The starting design was a 119-residue nanobody modelled against an anti-sigma factor antagonist from Nitrospinota. All structures and binding effects described here were computed rather than measured, and may be mistaken.

Target sequence: MASQGIEIAKANNNGIVSLSLKGYMDMNSSPDVREVLTQHFGGGTKAIIVDLSEVPYIDSSGIATLVEGLQWSHSSEKKFRLVGLTPTVKDIFEIARLLQVFEVFGTLEEATQGV

Starting nanobody: QVQLQESGGGLVQAGGSLRLSCAASGSIFSIFMMGWYRQAPGKEREFVAAILSNGRTVYRDSVKGRFTISRDNAKNTVYLQMNSLKPEDTAVYYCAAPQMIEGRAYDYWGQGTQVTVSS

Modelled complex:
Amino acid sequence: MASQGIEIAKANNNGIVSLSLKGYMDMNSSPDVREVLTQHFGGGTKAIIVDLSEVPYIDSSGIATLVEGLQWSHSSEKKFRLVGLTPTVKDIFEIARLLQVFEVFGTLEEATQGV
Amino acid sequence: QVQLQESGGGLVQAGGSLRLSCAASGSIFSIFMMGWYRQAPGKEREFVAAILSNGRTVYRDSVKGRFTISRDNAKNTVYLQMNSLKPEDTAVYYCAAPQMIEGRAYDYWGQGTQVTVSS
Repeated sequence: MASQGIEIAKANNNGIVSLSLKGYMDMNSSPDVREVLTQHFGGGTKAIIVDLSEVPYIDSSGIATLVEGLQWSHSSEKKFRLVGLTPTVKDIFEIARLLQVFEVFGTLEEATQGV
Repeated sequence: QVQLQESGGGLVQAGGSLRLSCAASGSIFSIFMMGWYRQAPGKEREFVAAILSNGRTVYRDSVKGRFTISRDNAKNTVYLQMNSLKPEDTAVYYCAAPQMIEGRAYDYWGQGTQVTVSS
């Protein structure tokens, strides 16, 4: 089956934007994720939640995209939260010392609390 | 500051095997994973396999069960054992290693090694 990069499903619930990703966050797919993220740092968005529960692998381009999202959220006074790290992605974040950089939650429900 | 050198590519018939090596040198203490990517003619570079510093491995679905990534920590070398090769595996294979410097990830890439699988 030919790869089309990453599947991105988005939802907006009262200014809480969730992006559900399915596939590899790598050089091919990260630009698409970045484009969708940039669409949500204006207007009435209060929080952006990235659901990584169907992302089995992330490389440095994917990491850079998430860091940019965090940086944009700080400059826009919006929350930026991650949900559902898969075992490999969690290990990558832990080893690279990224777990203390991001707010990480197990479920979407947990990630929406306090927004 | 990190240098990666691939080796082990070549021409092989379908169903055959090759073993790629990637030796890392230089300022390698912050490397948290090493991996293999490949680029076929006219296509974008794609992830193949990676091994984390804790030993966890991850594979692209299309190579699971045929390819095995492993590491020799004493030599700072990662291997990709490629079995049951198909013409679709024909590509330049690149070794990659991200390194964290001052909270940012930097990618280091080898020059690539050609794998050609003839039918």

Residues are numbered sequentially along each chain, not by an antibody scheme. The nanobody's CDR2 lay against a target helix bearing T88, D91, I92 and I95, with F32 of CDR1 alongside. Binder residues M33, F47, A50 and V58 gathered around the target's loop residue Y57. The framework also reached target Y24, M27, N28 and D59, while CDR3 met target S60 and A96. Each variant was made from the best design so far, the incumbent, and compared with it.

## Variant 1: F32H and R56S

Combining F32H in CDR1 with R56S in CDR2 greatly reduced predicted binding. F32 had rested on target I92, I95 and A96, and R56 had formed a salt bridge with target D91. The variant could not be placed reliably, and either loss might have been responsible.

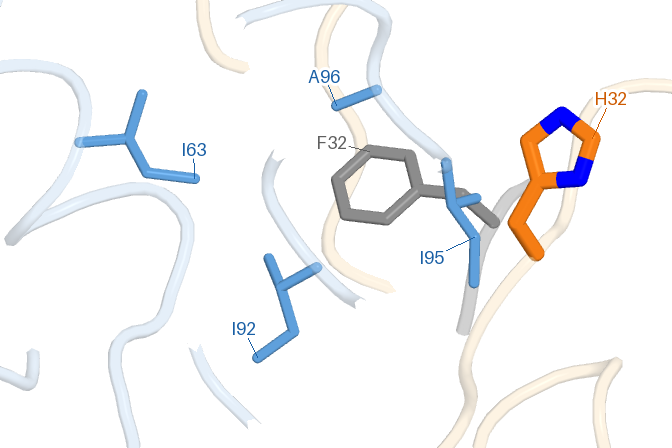
F32H beside target I63, I92, I95 and A96, with the old side chain gray, the new one orange and target residues blue. Throughout, dashed lines are the polar contacts of just the one model drawn; only those that persist from model to model count as bonds in the text.

## Variant 2: L52S

L52S in CDR2 came out far behind in the prediction. Leucine had lain against D91, I92 and I95 of the target helix. No dependable pose emerged with serine, which was probably too small and polar to cover that surface.

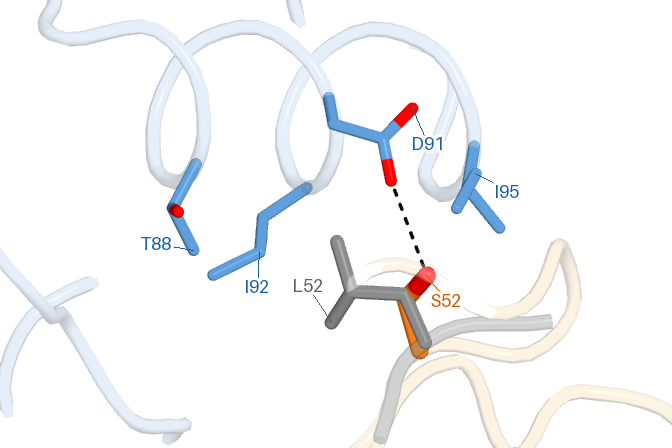
L52S with target T88, D91, I92 and I95.

## Variant 3: R56W and D107I

The pairing of R56W in CDR2 and D107I in CDR3 was computed to be highly unfavorable. Hydrophobic side chains replaced both the salt bridge partner of target D91 and a hydrogen bond partner of target S60. The binding mode became uncertain, and the two effects could not be separated here.

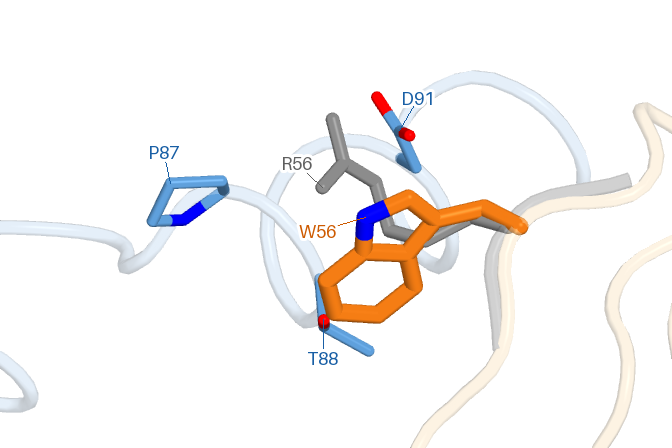
R56W laid onto the earlier design's pose, near target P87, T88 and D91.

## Variant 4: F32V

F32V left predicted binding essentially unchanged, so the starting design remained the incumbent. Valine kept this CDR1 position in contact with target I95 and A96 but no longer reached I92. The aromatic ring therefore appeared dispensable.

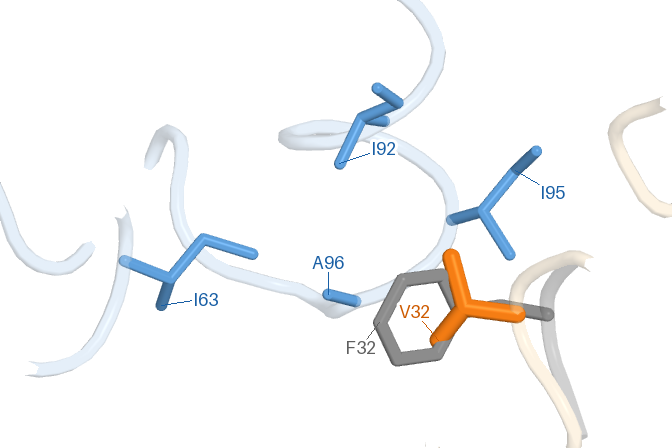
F32V beside target I63, I92, I95 and A96.

## Variant 5: L52F

With L52F, predicted binding was much weaker. The leucine's fit against target D91, I92 and I95 gave way to a complex with no trustworthy geometry. Since serine had also fared badly, the site seemed to require a particular size and shape as well as hydrophobicity.

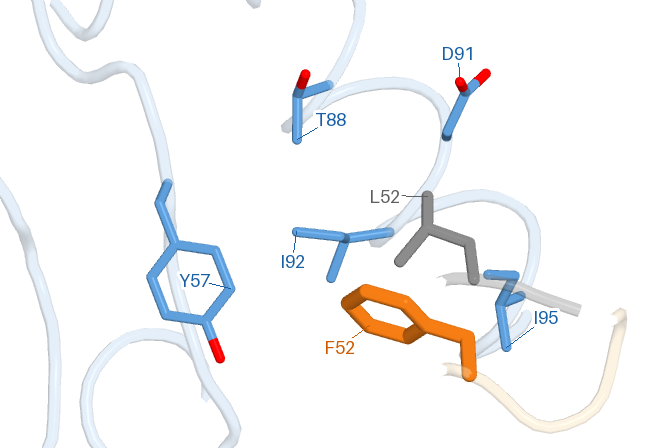
L52F among target Y57, T88, D91, I92 and I95.

## Variant 6: L52P and S53T

The adjacent CDR2 substitutions L52P and S53T were expected to give a far weaker binder. S53 had only grazed target I95, whereas L52 had sat firmly on the helix. Proline may have removed that packing and distorted the loop, but there was no reliable pose to show it, and threonine's share was unknown.

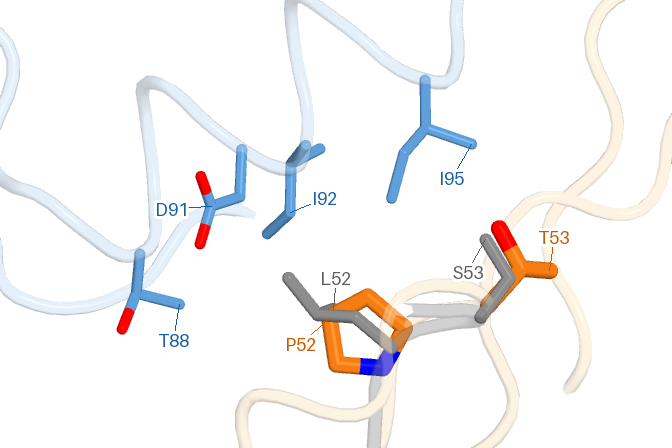
L52P and S53T with target T88, D91, I92 and I95.

## Variant 7: A50H

Predicted binding fell sharply with A50H in CDR2. The alanine methyl group had met target Y57, and the variant found no convincing placement. An imidazole ring was plausibly too large for the space beside the tyrosine.

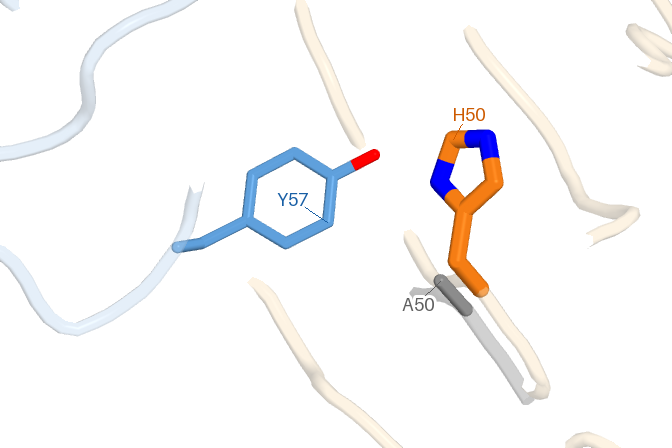
A50H next to target Y57.

## Variant 8: F32I

F32I improved predicted binding, and the variant became the incumbent. Like valine, isoleucine contacted target I95 and A96 and gave up phenylalanine's contact with I92. Its extra carbon may have filled this nonpolar patch better, although the contacts alone did not distinguish it from valine.

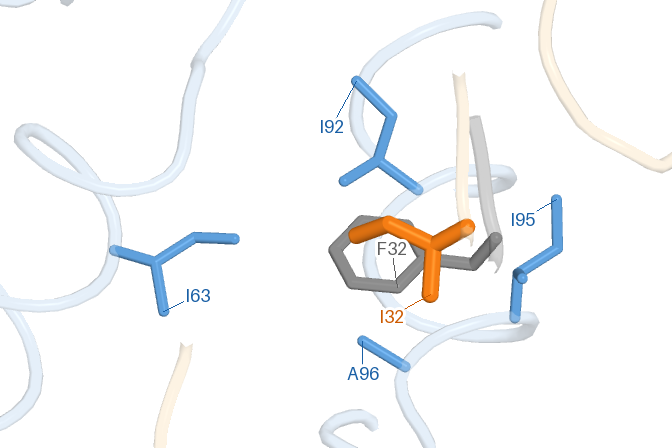
F32I beside target I63, I92, I95 and A96.

## Variant 9: D107N

Added to the I32 design, D107N in CDR3 was computed to be unfavorable. Aspartate had hydrogen-bonded to target S60, while asparagine only brushed S60 and S61. Elsewhere, binder R45 gained a backbone hydrogen bond to target N28, but binder Y37 lost its bond to target Y57 and binder R60 left target Y24. The losses apparently outweighed the gain.

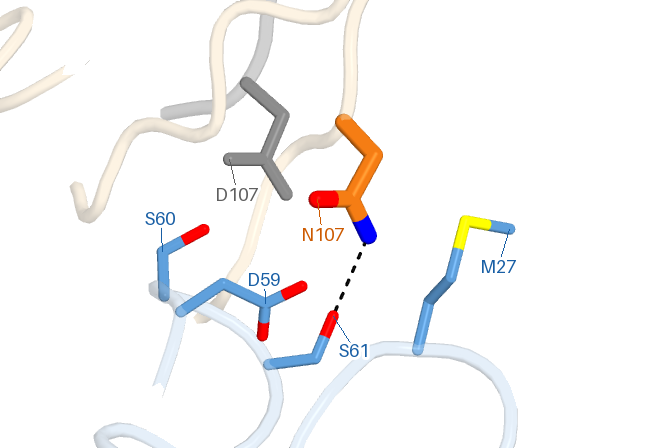
D107N with target M27, D59, S60 and S61.

## Variant 10: P98E

P98E in CDR3 came out about level in the prediction and was not kept. Proline had scarcely reached target S60. Glutamate lay against target D59 and S60 and hydrogen-bonded to the S60 backbone, and the bond from binder R45 to target N28 appeared again. Repulsion between the new carboxylate and D59 may have cancelled these gains.

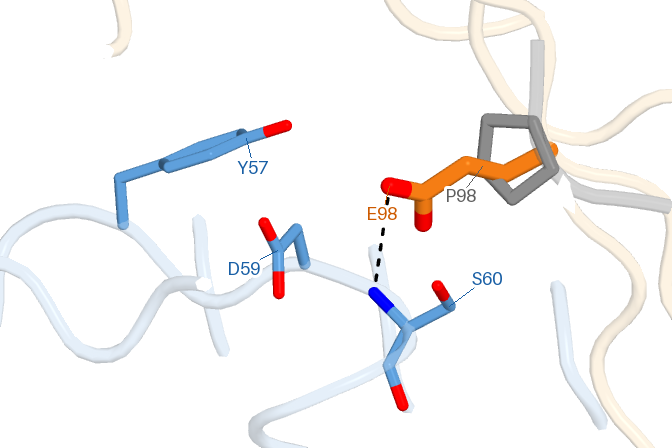
P98E near target Y57, D59 and S60.

## Variant 11: N54S

The CDR2 substitution N54S reduced predicted binding. Asparagine had hydrogen-bonded to target D91 and leaned on I95, and serine made only glancing contact with either. Although still polar, it was probably too short to span the gap.

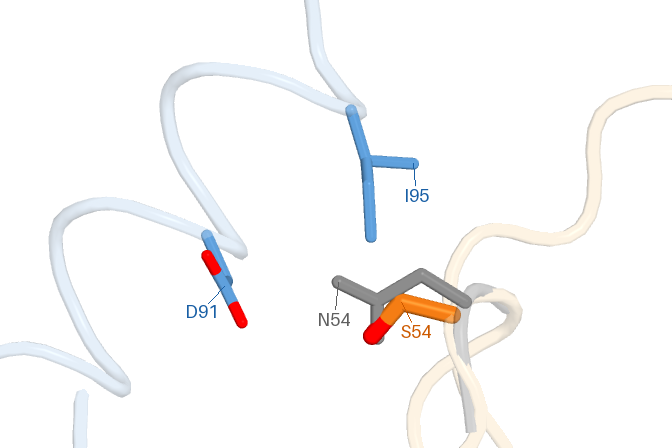
N54S with target D91 and I95.

## Variant 12: R56N

R56N was expected to make a much weaker binder. Arginine had stretched along target P87 and T88 and paired with D91, and without it the pose was unresolved. A short, neutral amide presumably supplied neither the reach nor the charge.

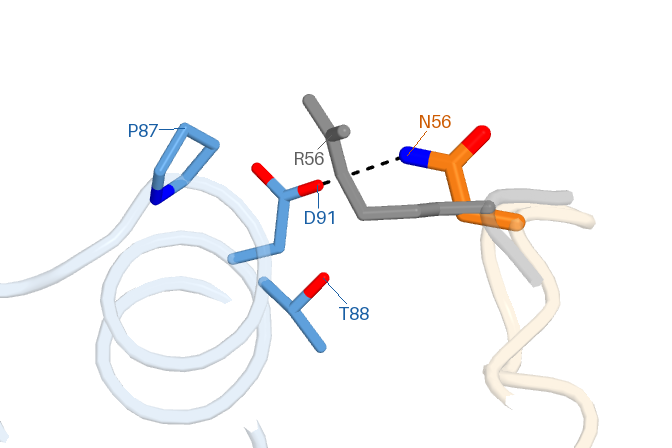
R56N near target P87, T88 and D91.

## Variant 13: M33F and Y59D

Together, M33F in CDR1 and Y59D in CDR2 came out behind in the prediction. Phenylalanine met the same target residues as methionine, namely Y57, D59 and I92. Binder position 59 stayed at the fringe of target Y24, and binder R45 gained its backbone bond to target N28. These contacts did not explain the decline or assign it to either substitution.

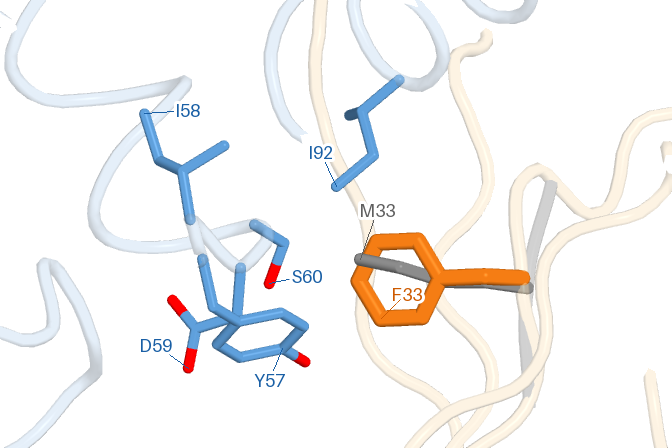
M33F among target Y57, I58, D59, S60 and I92.

## Variant 14: R56G

Predicted binding was far weaker with R56G. Glycine left no side chain to cover target P87 and T88 or pair with D91, and no credible pose was found. Added loop flexibility could have contributed, but loss of the arginine was the simpler explanation, given the similar result with asparagine.

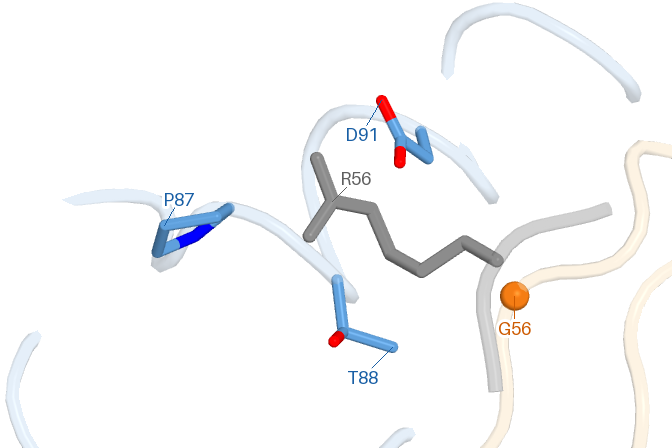
R56G near target P87, T88 and D91.

## Variant 15: M33A

M33A came out ahead in the prediction and joined F32I in the incumbent. Methionine had contacted target Y57, D59 and I92, whereas alanine merely skimmed Y57. Around it, binder I32 reached target I92, binder Y37 met target D26, and the binder R45 backbone bonded to target N28. Hydrogen bonds from binder Y37 to target Y57 and from the binder D61 backbone to target Y24 were lost. Removing bulk may have let the surrounding surfaces settle together more comfortably.

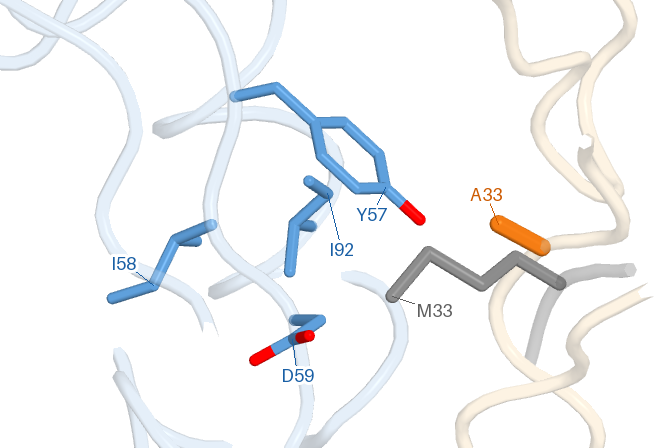
M33A with target Y57, I58, D59 and I92.

## Variant 16: S53F and V58F

Introducing S53F and V58F into CDR2 was computed to be strongly unfavorable. F53 now rested on target I95, and F58 added target Y24 to valine's contacts with P56, Y57 and T88. However, binder Y37 parted from target D26, binder L52 from target T88, and binder Q99 lost a backbone hydrogen bond to target S60. One or both rings may have gained local contact by displacing the wider interface.

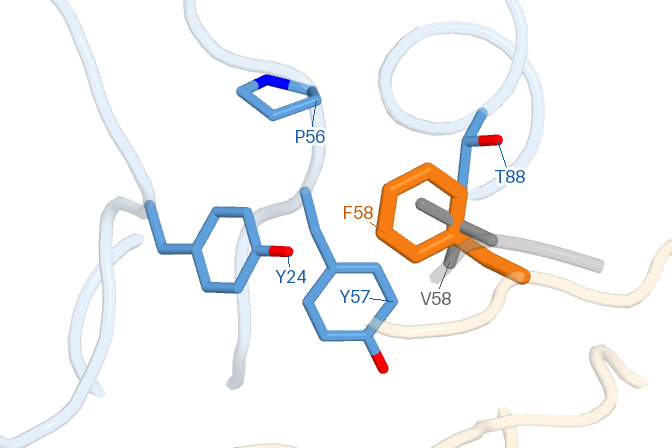
V58F among target Y24, P56, Y57 and T88.

## Variant 17: R56W

On its own, R56W greatly reduced predicted binding. No well-defined arrangement replaced the arginine's contacts with target P87, T88 and D91. A large side chain thus served no better than the small ones, suggesting that the position depended on positive charge and flexible reach.

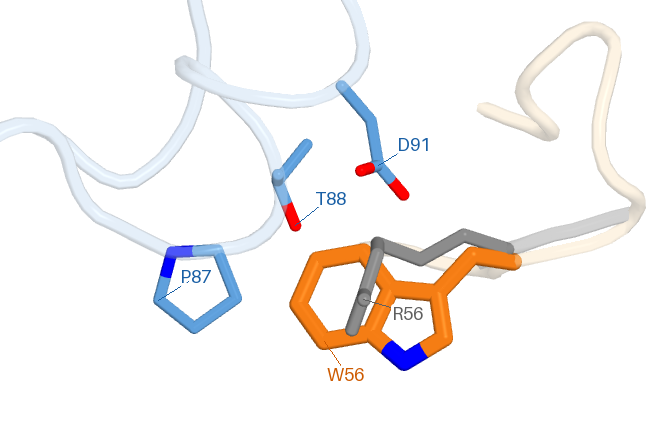
R56W superimposed on the earlier design's pose, with target P87, T88 and D91.

## Variant 18: P98E and D107N

With P98E and D107N together in CDR3, predicted binding was stronger, and both were kept. In the incumbent, P98 had touched target S60, while D107 had hydrogen-bonded to target S60 and S61 close to the like charge of target D59. Now E98 bonded to both the side chain and backbone of S60, itself lying near D59, and N107 made only faint contact. Binder I32 lost contact with target I92, binder L52 with target T88, and binder Q99 lost its backbone bond to S60.

Singly, P98E had been neutral and D107N unfavorable in the prediction. Glutamate may have taken over the hydrogen bonding while asparagine avoided a second negative charge near D59. The single substitutions had been tried before M33A, however, so that change may also have mattered.

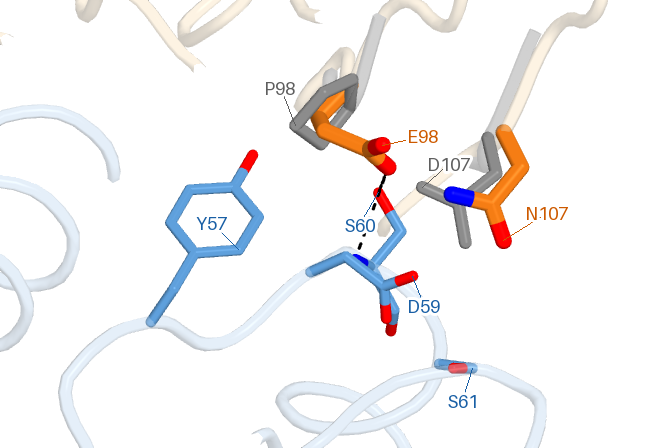
D107N and P98E with target Y57, D59, S60 and S61.

## The resulting design and the target's preferences

The best design carried F32I, M33A, P98E and D107N. Its predicted binding was far stronger than that of the start, and its interface was modelled with confidence.

Final nanobody: QVQLQESGGGLVQAGGSLRLSCAASGSIFSIIAMGWYRQAPGKEREFVAAILSNGRTVYRDSVKGRFTISRDNAKNTVYLQMNSLKPEDTAVYYCAAEQMIEGRAYNYWGQGTQVTVSS

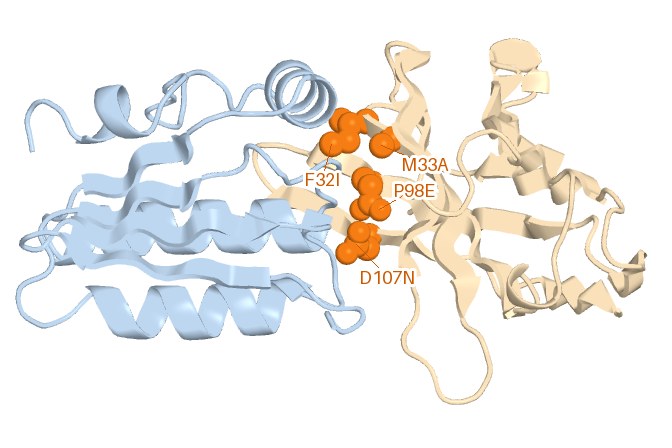
The whole final complex, with the target pale blue, the binder pale orange and side chains that differ from the start as orange spheres.

The predictions favored a CDR2 closely matched to the target helix: leucine at 52 against I92 and I95, asparagine at 54 to hydrogen-bond with D91, and arginine at 56 to form a salt bridge with it. In CDR1 they preferred isoleucine at 32, against target I95. Near target Y57 they favored small side chains, with alanine at both 33 and 50. In CDR3, the preferred arrangement was one carboxylate bonded to target S60, supplied by E98, with a neutral residue at 107. Framework residues Y37, R45, F47 and W109 also carried the modelled interface, along with M100, A105 and Y106 of CDR3, but none was varied.

The predictions argued against replacing binder L52 or R56, shortening N54, or removing the carboxylate beside target S60 without supplying another. They also disfavored added bulk at binder position 50 and paired aromatic rings at 53 and 58, even though those rings touched more of the target.